# Substitutions in an antibody Fv modelled against a cyanobacterial DUF1822 protein

A proline sits in a target loop between acidic residues and a short hydrophobic stretch, and both chains of the starting antibody Fv rest against it. The target is a DUF1822 domain-containing protein from Cyanophyceae, possibly a single domain of it. All complexes here are models, and all binding outcomes are predicted from them, not measured.

Target: MSAVTLTDRQIWDELAKLLAPINIDRIATQHLEACNYTIRGYWDSNNKFYEEIALIHPICADLIGRSIGTNLTNNHPNSDWIKLKILLKADLSASKKDLVNDEEDDEIGELTLILDTNLKVIDENWSIDLESPFVIAKIQPN

Starting Fv: VH: QVQLVQSGGGVVQPGRSLKLSCLASGYTFSLKYMNWVKQRPGRGLEWIGRINFSDGKTHYNQDFKDRFTISRDKSKNTLYLQMNSLRPEDTAVYYCAREKKRRFADWGQGTLVTVSS VL: DIQMTQSPSTLSASVGDRVTITCKASENVDVLLSWYQQKPGKAPKLLIYGAVKLQTGVPSRFSGSGSGTDFTLTISSLQPDDFATYYCGQLYSLPYTFGQGTKVEVK

A model of the two together, with the target as the first chain:
């Protein structure tokens, strides 16, 4: 019998089909509105702490990754989770100009959402581009 | 730290051509859009156009599009401005500038072009 | 094209003065407005980007405010090194455009 390899995209295609009804823009917008476009407490990759990160809106969202998993050490039913990796970009679509810009320059960062099997958001993780003109970061006052 | 070193200026007669160079050196990992900016003596700044260093796509200010051509050589990390059919009003300092996330983060030292008979 | 209009064109000030320069865009540019300083014979130098964000290495006496169409550069206490011409520039839409400049000179 042939060995099964993980390079077969069949599992990933089925996951995409099952999750296709999820409106990424709506989920991301609801999450952003719930936090008032503000992250409280953020450690950057250099271990510098920022008390507050404000994100300038409007923001659009693109799904860039998805995964599923289970917590084998929990020994509880319903320990399964779905992870959505979402790219956040400034929404400049209201511009009336014929602007041909590199969307990489409009990136704000990434929002990772953890969902339960009922598709309810249960956790989050942020990775923010602090050099973005759409990101206002505050460090603790001196 | 990106440094932009410019060359190729001088005094030329009207109707002639000139090609300006801008060499990027130092840390150049994130070269993307490179721009040309004109400044007439005692005047403000005027954007000429840009080129994406990775794919060579260009965008021009309409006022320059018919006589000026922006190009680059990726292997030399060098930006070029070809200026044709030069006029006295083209007398200016020409800057190259590196575009980073919606700002001109780095500027060359400027190259003087004088168009005079 | 988005026109950028600076006020004033020329400003006389003394060391220690609070200096305020305004920039008005003819159309919305969101926060995609930068401020540049230029001294005679030198290239422009980026001071502020994203309307309010201080470029690395720029003294904290420089600050920016505004969004949309109305922007302000403030120098809280003018220093001798700050006598220069200041430009706003928008990178919201092509063609990119600059204000006409504000010369800050010794009173």
């Amino acid at each position: 019998m042939s060995a099964v390899t993980l390079t077969d995209r069949q599992i990933w295609d089925e996951l995409a089909k099952l999750l296709a009804p999820i409106n990424i823009d709506r989920i991301a917008t609801q999450h952003l509105e719930a936090c008032n476009y503000t992250i409280r407490g953020y450690w950057d990759s250099n271990n510098k702490f920022y008390e507050e990160i404000a994100l300038i809106h409007p923001i659009c969202a693109d799904l860039i990754g998805r995964s599923i998993g289970t917590n084998l050490t929990n020994n509880h039913p319903n320990s399964d989770w779905i992870k959505l990796k979402i790219l956040l970009k400034a929404d400049l679509s209201a511009s009336k100009k014929d602007l041909v810009n590199d969307e990489e320059d409009d990136e704000i960062g990434e929002l990772t959402l953890i969902l339960d099997t009922n598709l309810k958001v249960i956790d989050e993780n942020w990775s923010i581009d602090l050099e973005s003109p759409f990101v206002i970061a505050k460090i603790q006052p001196n | 730290q990106v440094q932009l070193v410019q060359s190729g200026g001088g005094v030329v007669q009207p109707g002639r051509s000139l090609k300006l160079s801008c060499l990027a050196s130092g840390y150049t990992f994130s070269l993307k859009y490179m721009n040309w900016v004109k400044q007439r003596p005692g005047r403000g700044l005027e954007w000429i156009g840009r080129i994406n260093f990775s794919d060579g796509k260009t965008h021009y200010n309409q006022d320059f599009k018919d006589r000026f051509t922006i190009s680059r050589d990726k292997s030399k990390n060098t930006l070029y401005l070809q200026m044709n059919s030069l006029r006295p009003e083209d007398t200016a300092v020409y800057y190259c500038a590196r575009e980073k996330k919606r700002r001109f983060a780095d500027w060359g030292q400027g190259t003087l072009v004088t168009v005079s008979s | 094209d988005i026109q950028m209009t600076q006020s004033p064109s020329t400003l006389s000030a003394s060391v220690g003065d609070r200096v305020t320069i305004t920039c008005k865009a003819s159309e919305n540019v969101d926060v995609l407005l930068s401020w540049y300083q230029q001294k005679p014979g030198k290239a422009p130098k980026l001071l502020i980007y994203g309307a309010v964000k201080l470029q690395t290495g720029v003294p904290s006496r420089f600050s920016g405010s505004g969004s949309g169409t109305d922007f302000t550069l403030t120098i809280s206490s003018l220093q001798p090194d700050d006598f220069a011409t200041y430009y706003c520039g928008q990178l919201y839409s092509l063609p990119y455009t600059f204000g006409q400049g504000t010369k800050v000179e010794v009173k």

H: and L: mark the binder's heavy and light chains, and unprefixed residues belong to the target. Numbering is sequential along each chain. Each step is compared with the template, the best design up to that point.

At the start, H:R102, L:L32, L:Y49 and L:K53 surround the proline, P133, while L:V31 lies against I56 and F134. In CDR-H3, H:K100, H:K101 and H:R102 form salt bridges with E131, D129 and D106, respectively.

## Step 1: H:Y33→H

Variant H:Y33→H has a predicted affinity similar to the template's. Tyrosine at this CDR-H1 position only grazes D102, and histidine does the same. Exchanging rings probably matters little where neither is engaged. The template keeps H:Y33.

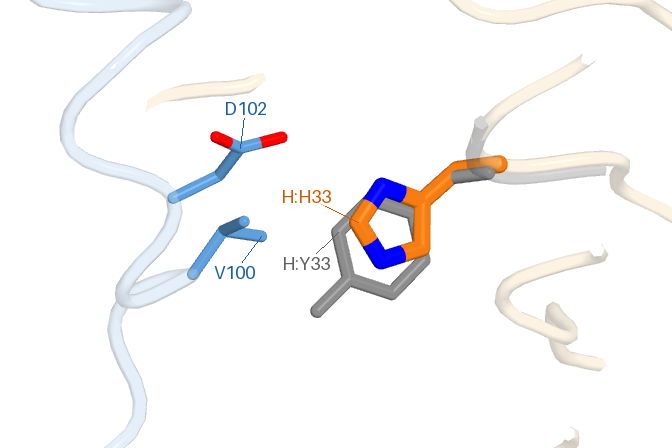
H:Y33→H near target V100 and D102, with the old side chain gray, the new one orange and target residues blue. Only one of the repeated predictions is pictured each time, with dashes for its possible hydrogen bonds; the description keeps to bonds found in a majority of the models.

## Step 2: L:D30→R

In CDR-L1, L:D30→R is predicted to strengthen binding. The aspartate makes only marginal contact with L92, whereas arginine hydrogen-bonds to the backbone of H57 and D91. Its length and donor-rich guanidinium group suit backbone carbonyls, and removing a negative charge beside an acidic target may also help. L:R30 enters the template.

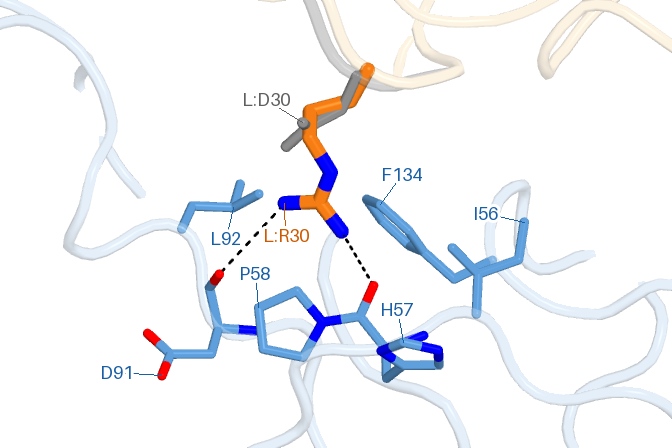
L:D30→R with target I56, H57, P58, D91, L92 and F134.

## Step 3: L:V31→A

With L:V31→A, binding would probably be compromised. Valine in CDR-L1 sits against I56 and F134, but alanine only brushes I56 and P133. The neighbouring L:R30 also loses its bond to D91, and L:Y92 its packing against S95. Although H:K32 gains a salt bridge with E104, the hydrophobic patch appears to need more than a methyl group. L:V31 stays.

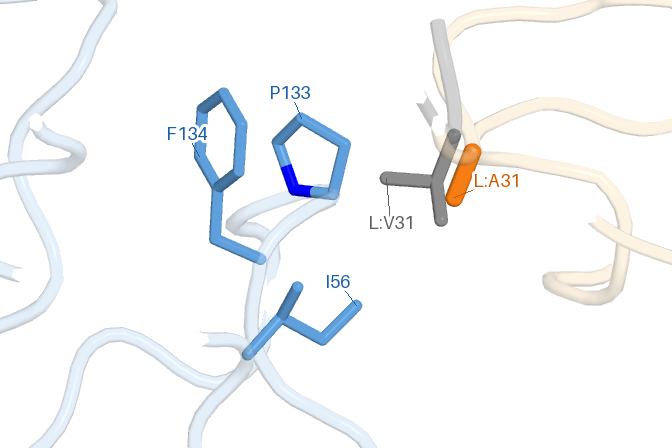
L:V31→A with target I56, P133 and F134.

## Step 4: L:R30→G + L:G50→A

Carrying L:R30→G + L:G50→A, the binder is expected to bind less readily. Glycine at L:30 gives up the bonds to H57 and D91 and keeps no stable contact. Alanine at L:50, in CDR-L2, meets P133 more fully than glycine does, but the adjacent L:Y49 loses its bond to the E131 backbone. Losing the arginine is a plausible cause, though the two effects cannot be separated. Neither substitution is kept.

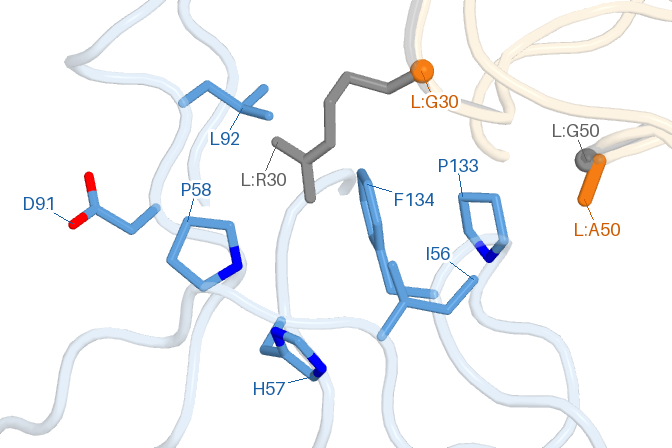
L:R30→G + L:G50→A with target I56, H57, P58, D91, L92, P133 and F134.

## Step 5: H:K101→R + L:L32→N

For H:K101→R + L:L32→N, predicted affinity falls far below the template's. The variant cannot be placed reliably on the target, so its contacts are unknown. In the template, H:K101 pairs with D129, lies along E131 and bonds to D105 through its backbone, while L:L32 covers P133 and F134. Arginine preserves the charge but changes its geometry, and asparagine puts a polar amide against nonpolar rings. Either could be responsible, and both are dropped.

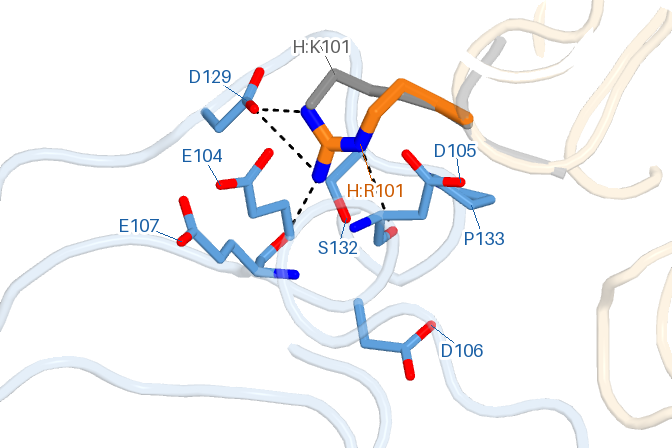
H:K101→R with target E104, D105, D106, E107, D129, S132 and P133.

## Step 6: L:Y49→R

Variant L:Y49→R has lower predicted affinity than the template. This framework tyrosine hydrogen-bonds to the E131 backbone. Arginine instead forms a salt bridge with the E131 side chain, while H:K100 loses its own bridge to that residue and H:K101 no longer lies against it. The new ion pair thus seems to displace an existing one, and gains at E104 do not compensate. The tyrosine is retained.

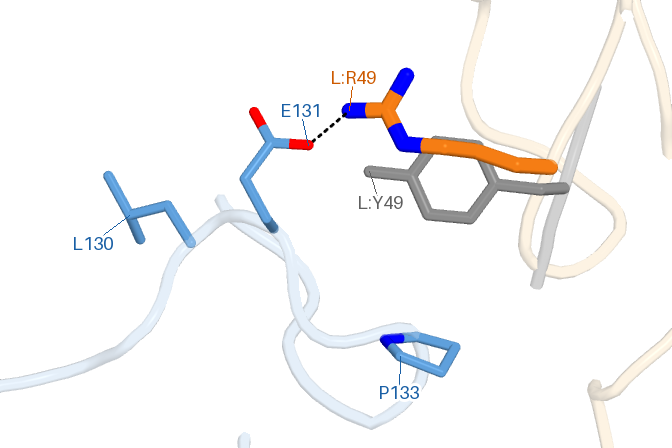
L:Y49→R with target L130, E131 and P133.

## Step 7: L:Y49→N

At the same framework position, L:Y49→N is predicted to weaken binding. The shorter asparagine loses the backbone bond and only skims E131 and P133. As with arginine, L:K53 loses its packing against S132, although here it gains a bond to that residue's backbone. Both results suggest that tyrosine's shape and reach suit this spot, and it remains in the template.

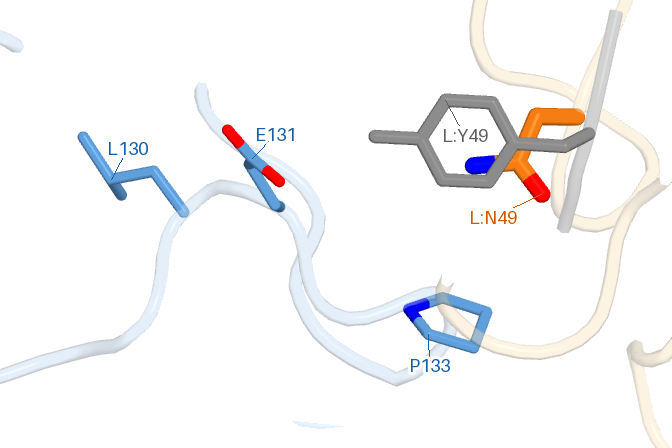
L:Y49→N with target L130, E131 and P133.

## Step 8: H:Y33→F + L:S93→D

With H:Y33→F + L:S93→D, binding would probably be about the same. Phenylalanine stays as peripheral as tyrosine, just reaching D102 and D105. In CDR-L3, serine's faint contact with L99 gives way to an aspartate that lies against K97 and forms a salt bridge with it. An exposed ion pair may gain little over contact with water. The template is unchanged.

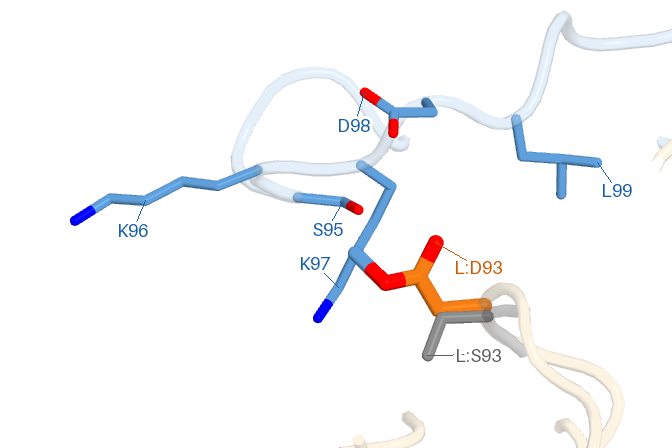
L:S93→D with target S95, K96, K97, D98 and L99.

## Step 9: H:K100→Y + L:Y92→L

Given H:K100→Y + L:Y92→L, the binder is expected to bind more readily. Tyrosine at H:100 replaces the salt bridge to E131 with a hydrogen bond and ring contact. H:K101 takes over the pairing with E131, and H:R103 bonds to its backbone, although L:Y49 loses its own bond there. In CDR-L3, leucine gives up tyrosine's hydrogen bond to S95 but fits against both S95 and the target's L92.

Fuller enclosure of E131 and the new leucine-to-leucine contact could each contribute. Both substitutions enter the template.

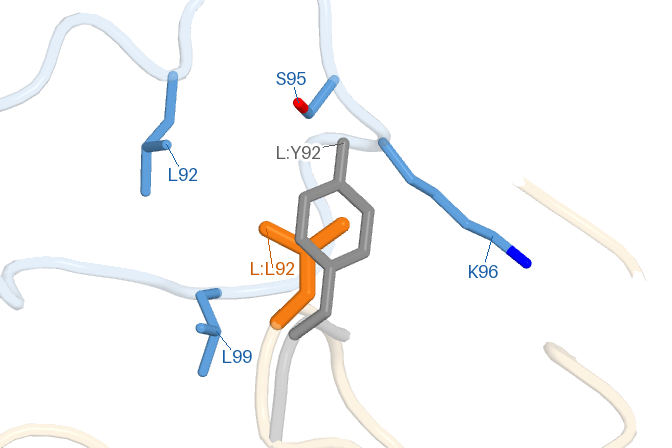
L:Y92→L with target L92, S95, K96 and L99.

## Step 10: L:R30→Y

For L:R30→Y, predicted affinity roughly matches the template's. The bonds to H57 and D91 disappear, but tyrosine leans on L92 and bonds to the S95 backbone. Elsewhere, H:R102 leaves P133 and L:E27 switches its salt bridge from K96 to K97. Positive charge therefore seems dispensable at L:30 if another long side chain can reach the target backbone. L:R30 stays.

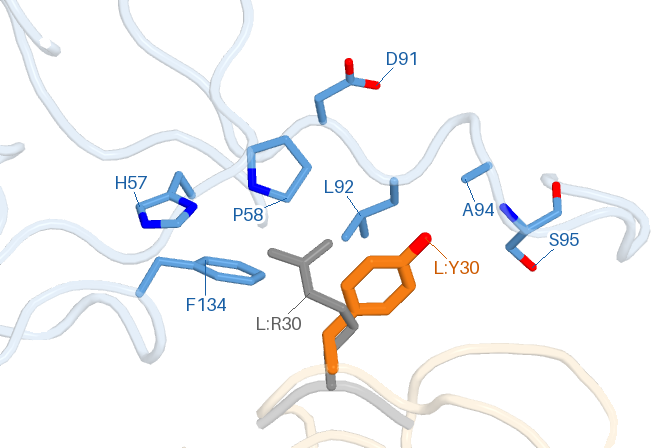
L:R30→Y with target H57, P58, D91, L92, A94, S95 and F134.

## Step 11: L:E27→W + L:L94→W

Variant L:E27→W + L:L94→W has higher predicted affinity than the template. At L:27 in CDR-L1, tryptophan abandons glutamate's salt bridge with K96 and finds no lasting partner. At L:94 in CDR-L3, a leucine that hardly reaches D98 becomes a tryptophan that rests against N101 and forms a main-chain hydrogen bond with L99.

The heavy chain also engages E103: H:Y33 bonds to its backbone, H:R50 forms a salt bridge, and H:K57 lies alongside it. H:K32 loses its bridge with E104. The contacts point to L:W94 settling this loop, but release of K96 could also matter, and neither substitution is tested alone. Both are carried forward.

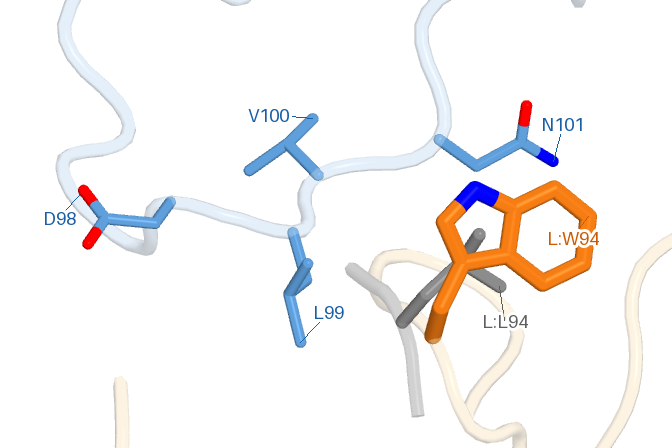
L:L94→W with target D98, L99, V100 and N101.

## Step 12: H:Y100→F

In CDR-H3, H:Y100→F is predicted to leave binding essentially as it is. Phenylalanine keeps the ring against E131 but cannot hydrogen-bond to it, and H:K101 loses its salt bridge with that residue. The hydroxyl appears dispensable, so any benefit from this position more likely comes from the ring. The template keeps H:Y100.

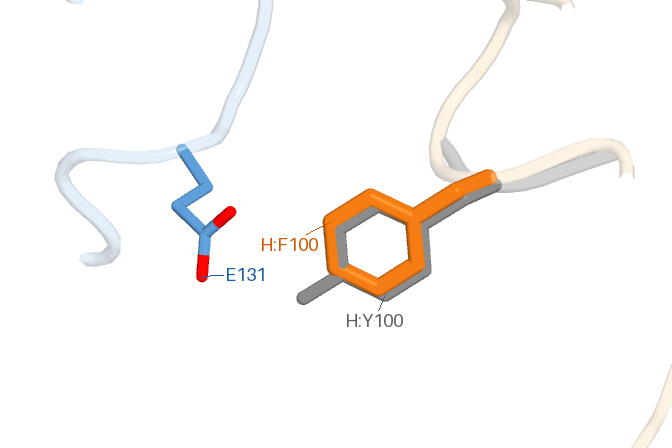
H:Y100→F with target E131.

## Step 13: L:G50→L + L:S93→M

With L:G50→L + L:S93→M, binding would probably be severely compromised. Locally, both side chains gain contact: leucine presses against P133, and methionine extends serine's contact with L99 to S95 and V100. However, H:R103 loses its bond to the E131 backbone, L:R30 leaves L92, and L:V31 leaves F134.

The added bulk may push the partners out of register. Step 4 is consistent with limited room at L:50, but neither step isolates that position. Both substitutions are discarded.

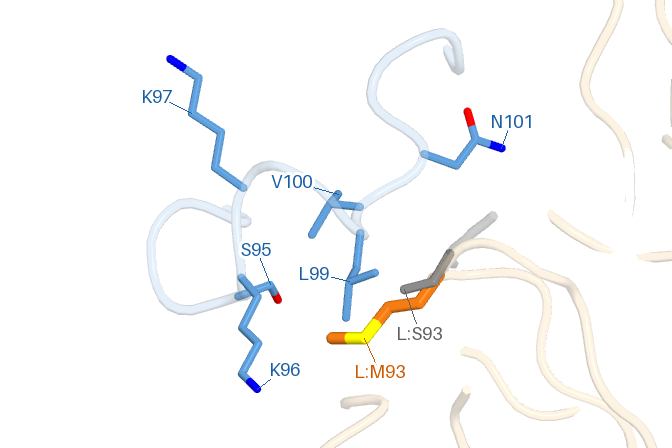
L:S93→M with target S95, K96, K97, L99, V100 and N101.

## Step 14: H:R103→Y + L:R30→I

Bearing H:R103→Y + L:R30→I, the binder is expected to bind less readily. Tyrosine at H:103 loses the bond to the E131 backbone and makes no persistent contact. Isoleucine at L:30 still touches L92, but its side chain cannot bond to D91. H:R102 also leaves P133, and L:K53 leaves I136. Each substitution removes a hydrogen bond to the target backbone, so either may explain the decline. Both arginines remain.

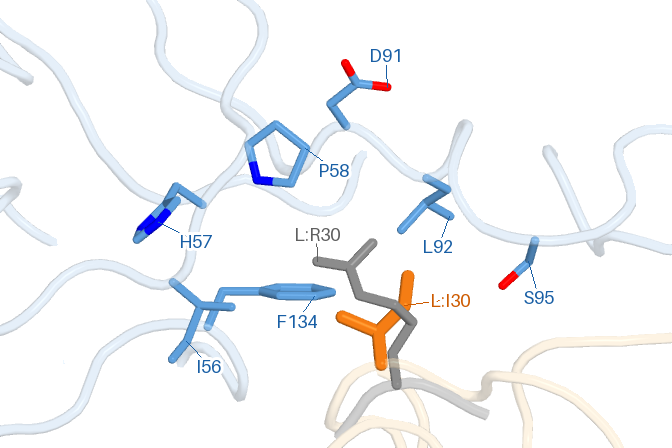
L:R30→I with target I56, H57, P58, D91, L92, S95 and F134.

## Step 15: H:E99→I + H:R102→S

For H:E99→I + H:R102→S, predicted affinity decreases relative to the template. Isoleucine removes a like-charge approach to E104, which should help in principle, and only grazes D105. Serine, however, is too short to reproduce arginine's salt bridge with D106, bond to the N101 backbone and packing against E104 and P133. The E103 contacts gained in step 11 also disappear. Losing H:R102 probably outweighs any electrostatic relief, and the pair is not kept.

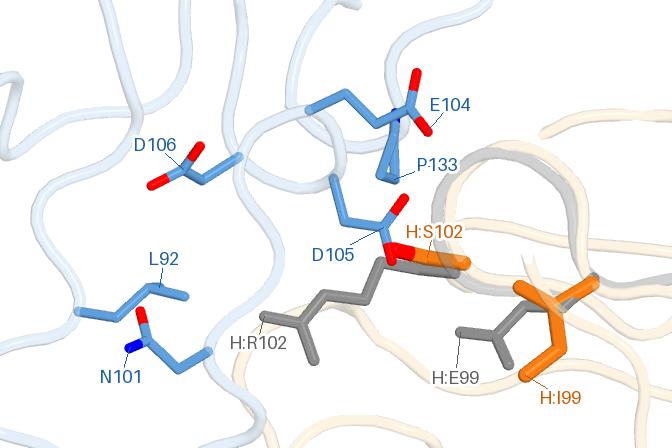
H:E99→I + H:R102→S with target L92, N101, E104, D105, D106 and P133.

## Step 16: L:K53→W

Variant L:K53→W has lower predicted affinity than the template. This CDR-L2 lysine bonds to the backbone of L130, S132 and V135 while lying across P133, V135 and I136. Tryptophan keeps the V135 bond and covers V135, I136 and A137, but loses the other bonds and the P133 contact. An ammonium group can donate in several directions to clustered carbonyls, which probably explains why the larger indole does less well. L:K53 stays.

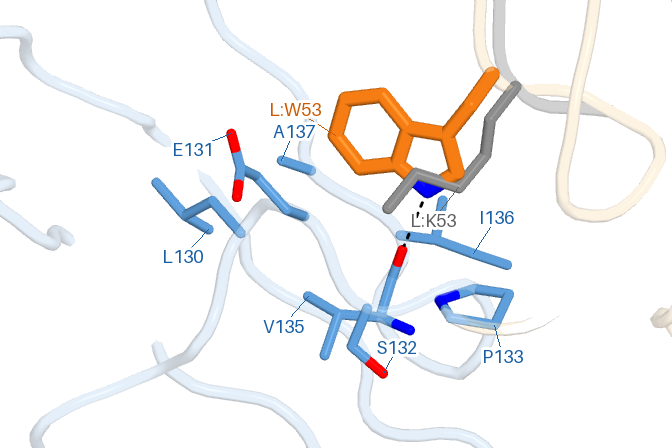
L:K53→W with target L130, E131, S132, P133, V135, I136 and A137.

## Step 17: H:Y33→L + L:V31→Y

Across CDR-H1 and CDR-L1, H:Y33→L + L:V31→Y is predicted to weaken binding. H:Y33, peripheral in steps 1 and 8, now bonds to the E103 backbone and rests against E104. Leucine does neither, and H:R50 and H:K57 also lose E103. Tyrosine at L:31 keeps contact with I56 but not F134, suggesting that the ring fits less well than valine. Either change could account for the result, and neither is kept.

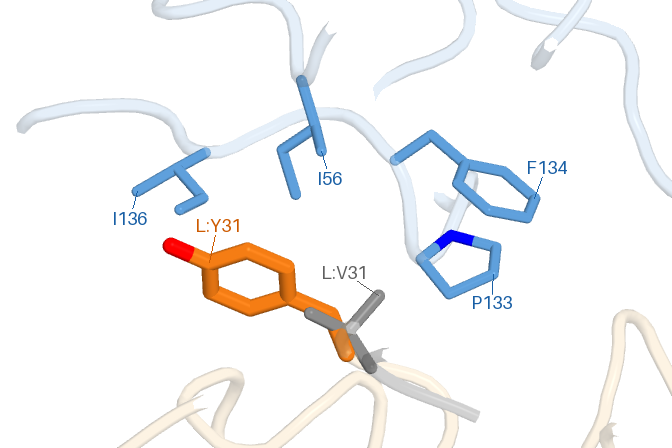
L:V31→Y with target I56, P133, F134 and I136.

## The final design

The best design is the template from step 11, which carries H:K100→Y + L:E27→W + L:D30→R + L:Y92→L + L:L94→W. It is predicted to bind far better than the starting Fv, and its interface is modelled with confidence.

Final Fv: VH: QVQLVQSGGGVVQPGRSLKLSCLASGYTFSLKYMNWVKQRPGRGLEWIGRINFSDGKTHYNQDFKDRFTISRDKSKNTLYLQMNSLRPEDTAVYYCAREYKRRFADWGQGTLVTVSS VL: DIQMTQSPSTLSASVGDRVTITCKASWNVRVLLSWYQQKPGKAPKLLIYGAVKLQTGVPSRFSGSGSGTDFTLTISSLQPDDFATYYCGQLLSWPYTFGQGTKVEVK

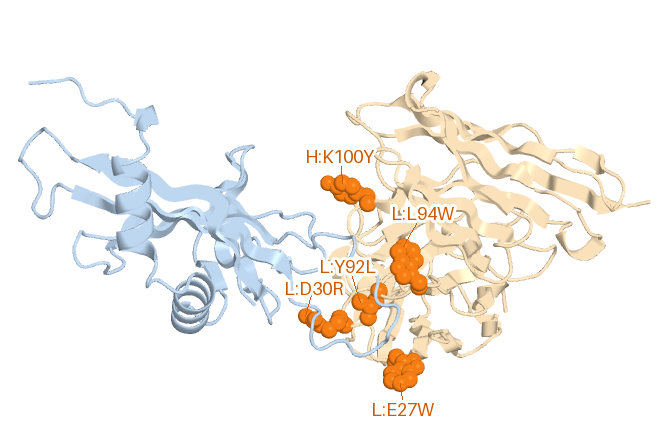
The final complex, with the target pale blue, the binder pale orange and the side chains that differ from the start as orange spheres.

## What the target wants from a binder

Around I56, P133 and F134, the predictions favor moderately sized hydrophobic side chains, as at L:V31 and L:L32. They also favor long hydrogen-bond donors that reach exposed backbone: lysine at L:53, arginine or tyrosine at L:30 and, less certainly, arginine at H:103. Tyrosine is preferred at L:49, although its backbone bond does not persist in the final model.

The acidic loops favor a largely basic heavy chain. H:K101 pairs with D129 and E131, H:R102 with D106, and H:R50 and H:K57 with E103, while H:100 accepts either tyrosine or phenylalanine against E131. The stretch from L99 to E104 is further held by L:L92, L:W94, L:Y96, H:Y33 and H:H59, whose individual contributions remain unresolved.

The predictions disfavor shrinking L:V31, replacing L:K53 with a bulky ring, and adding a charge that competes for an already paired carboxylate. Evidence from paired substitutions also cautions against enlarging L:G50, making L:L32 polar or shortening H:R102. A new local contact tends to be favored only when the interface as a whole keeps or extends its hold on the target backbone and hydrophobic patch.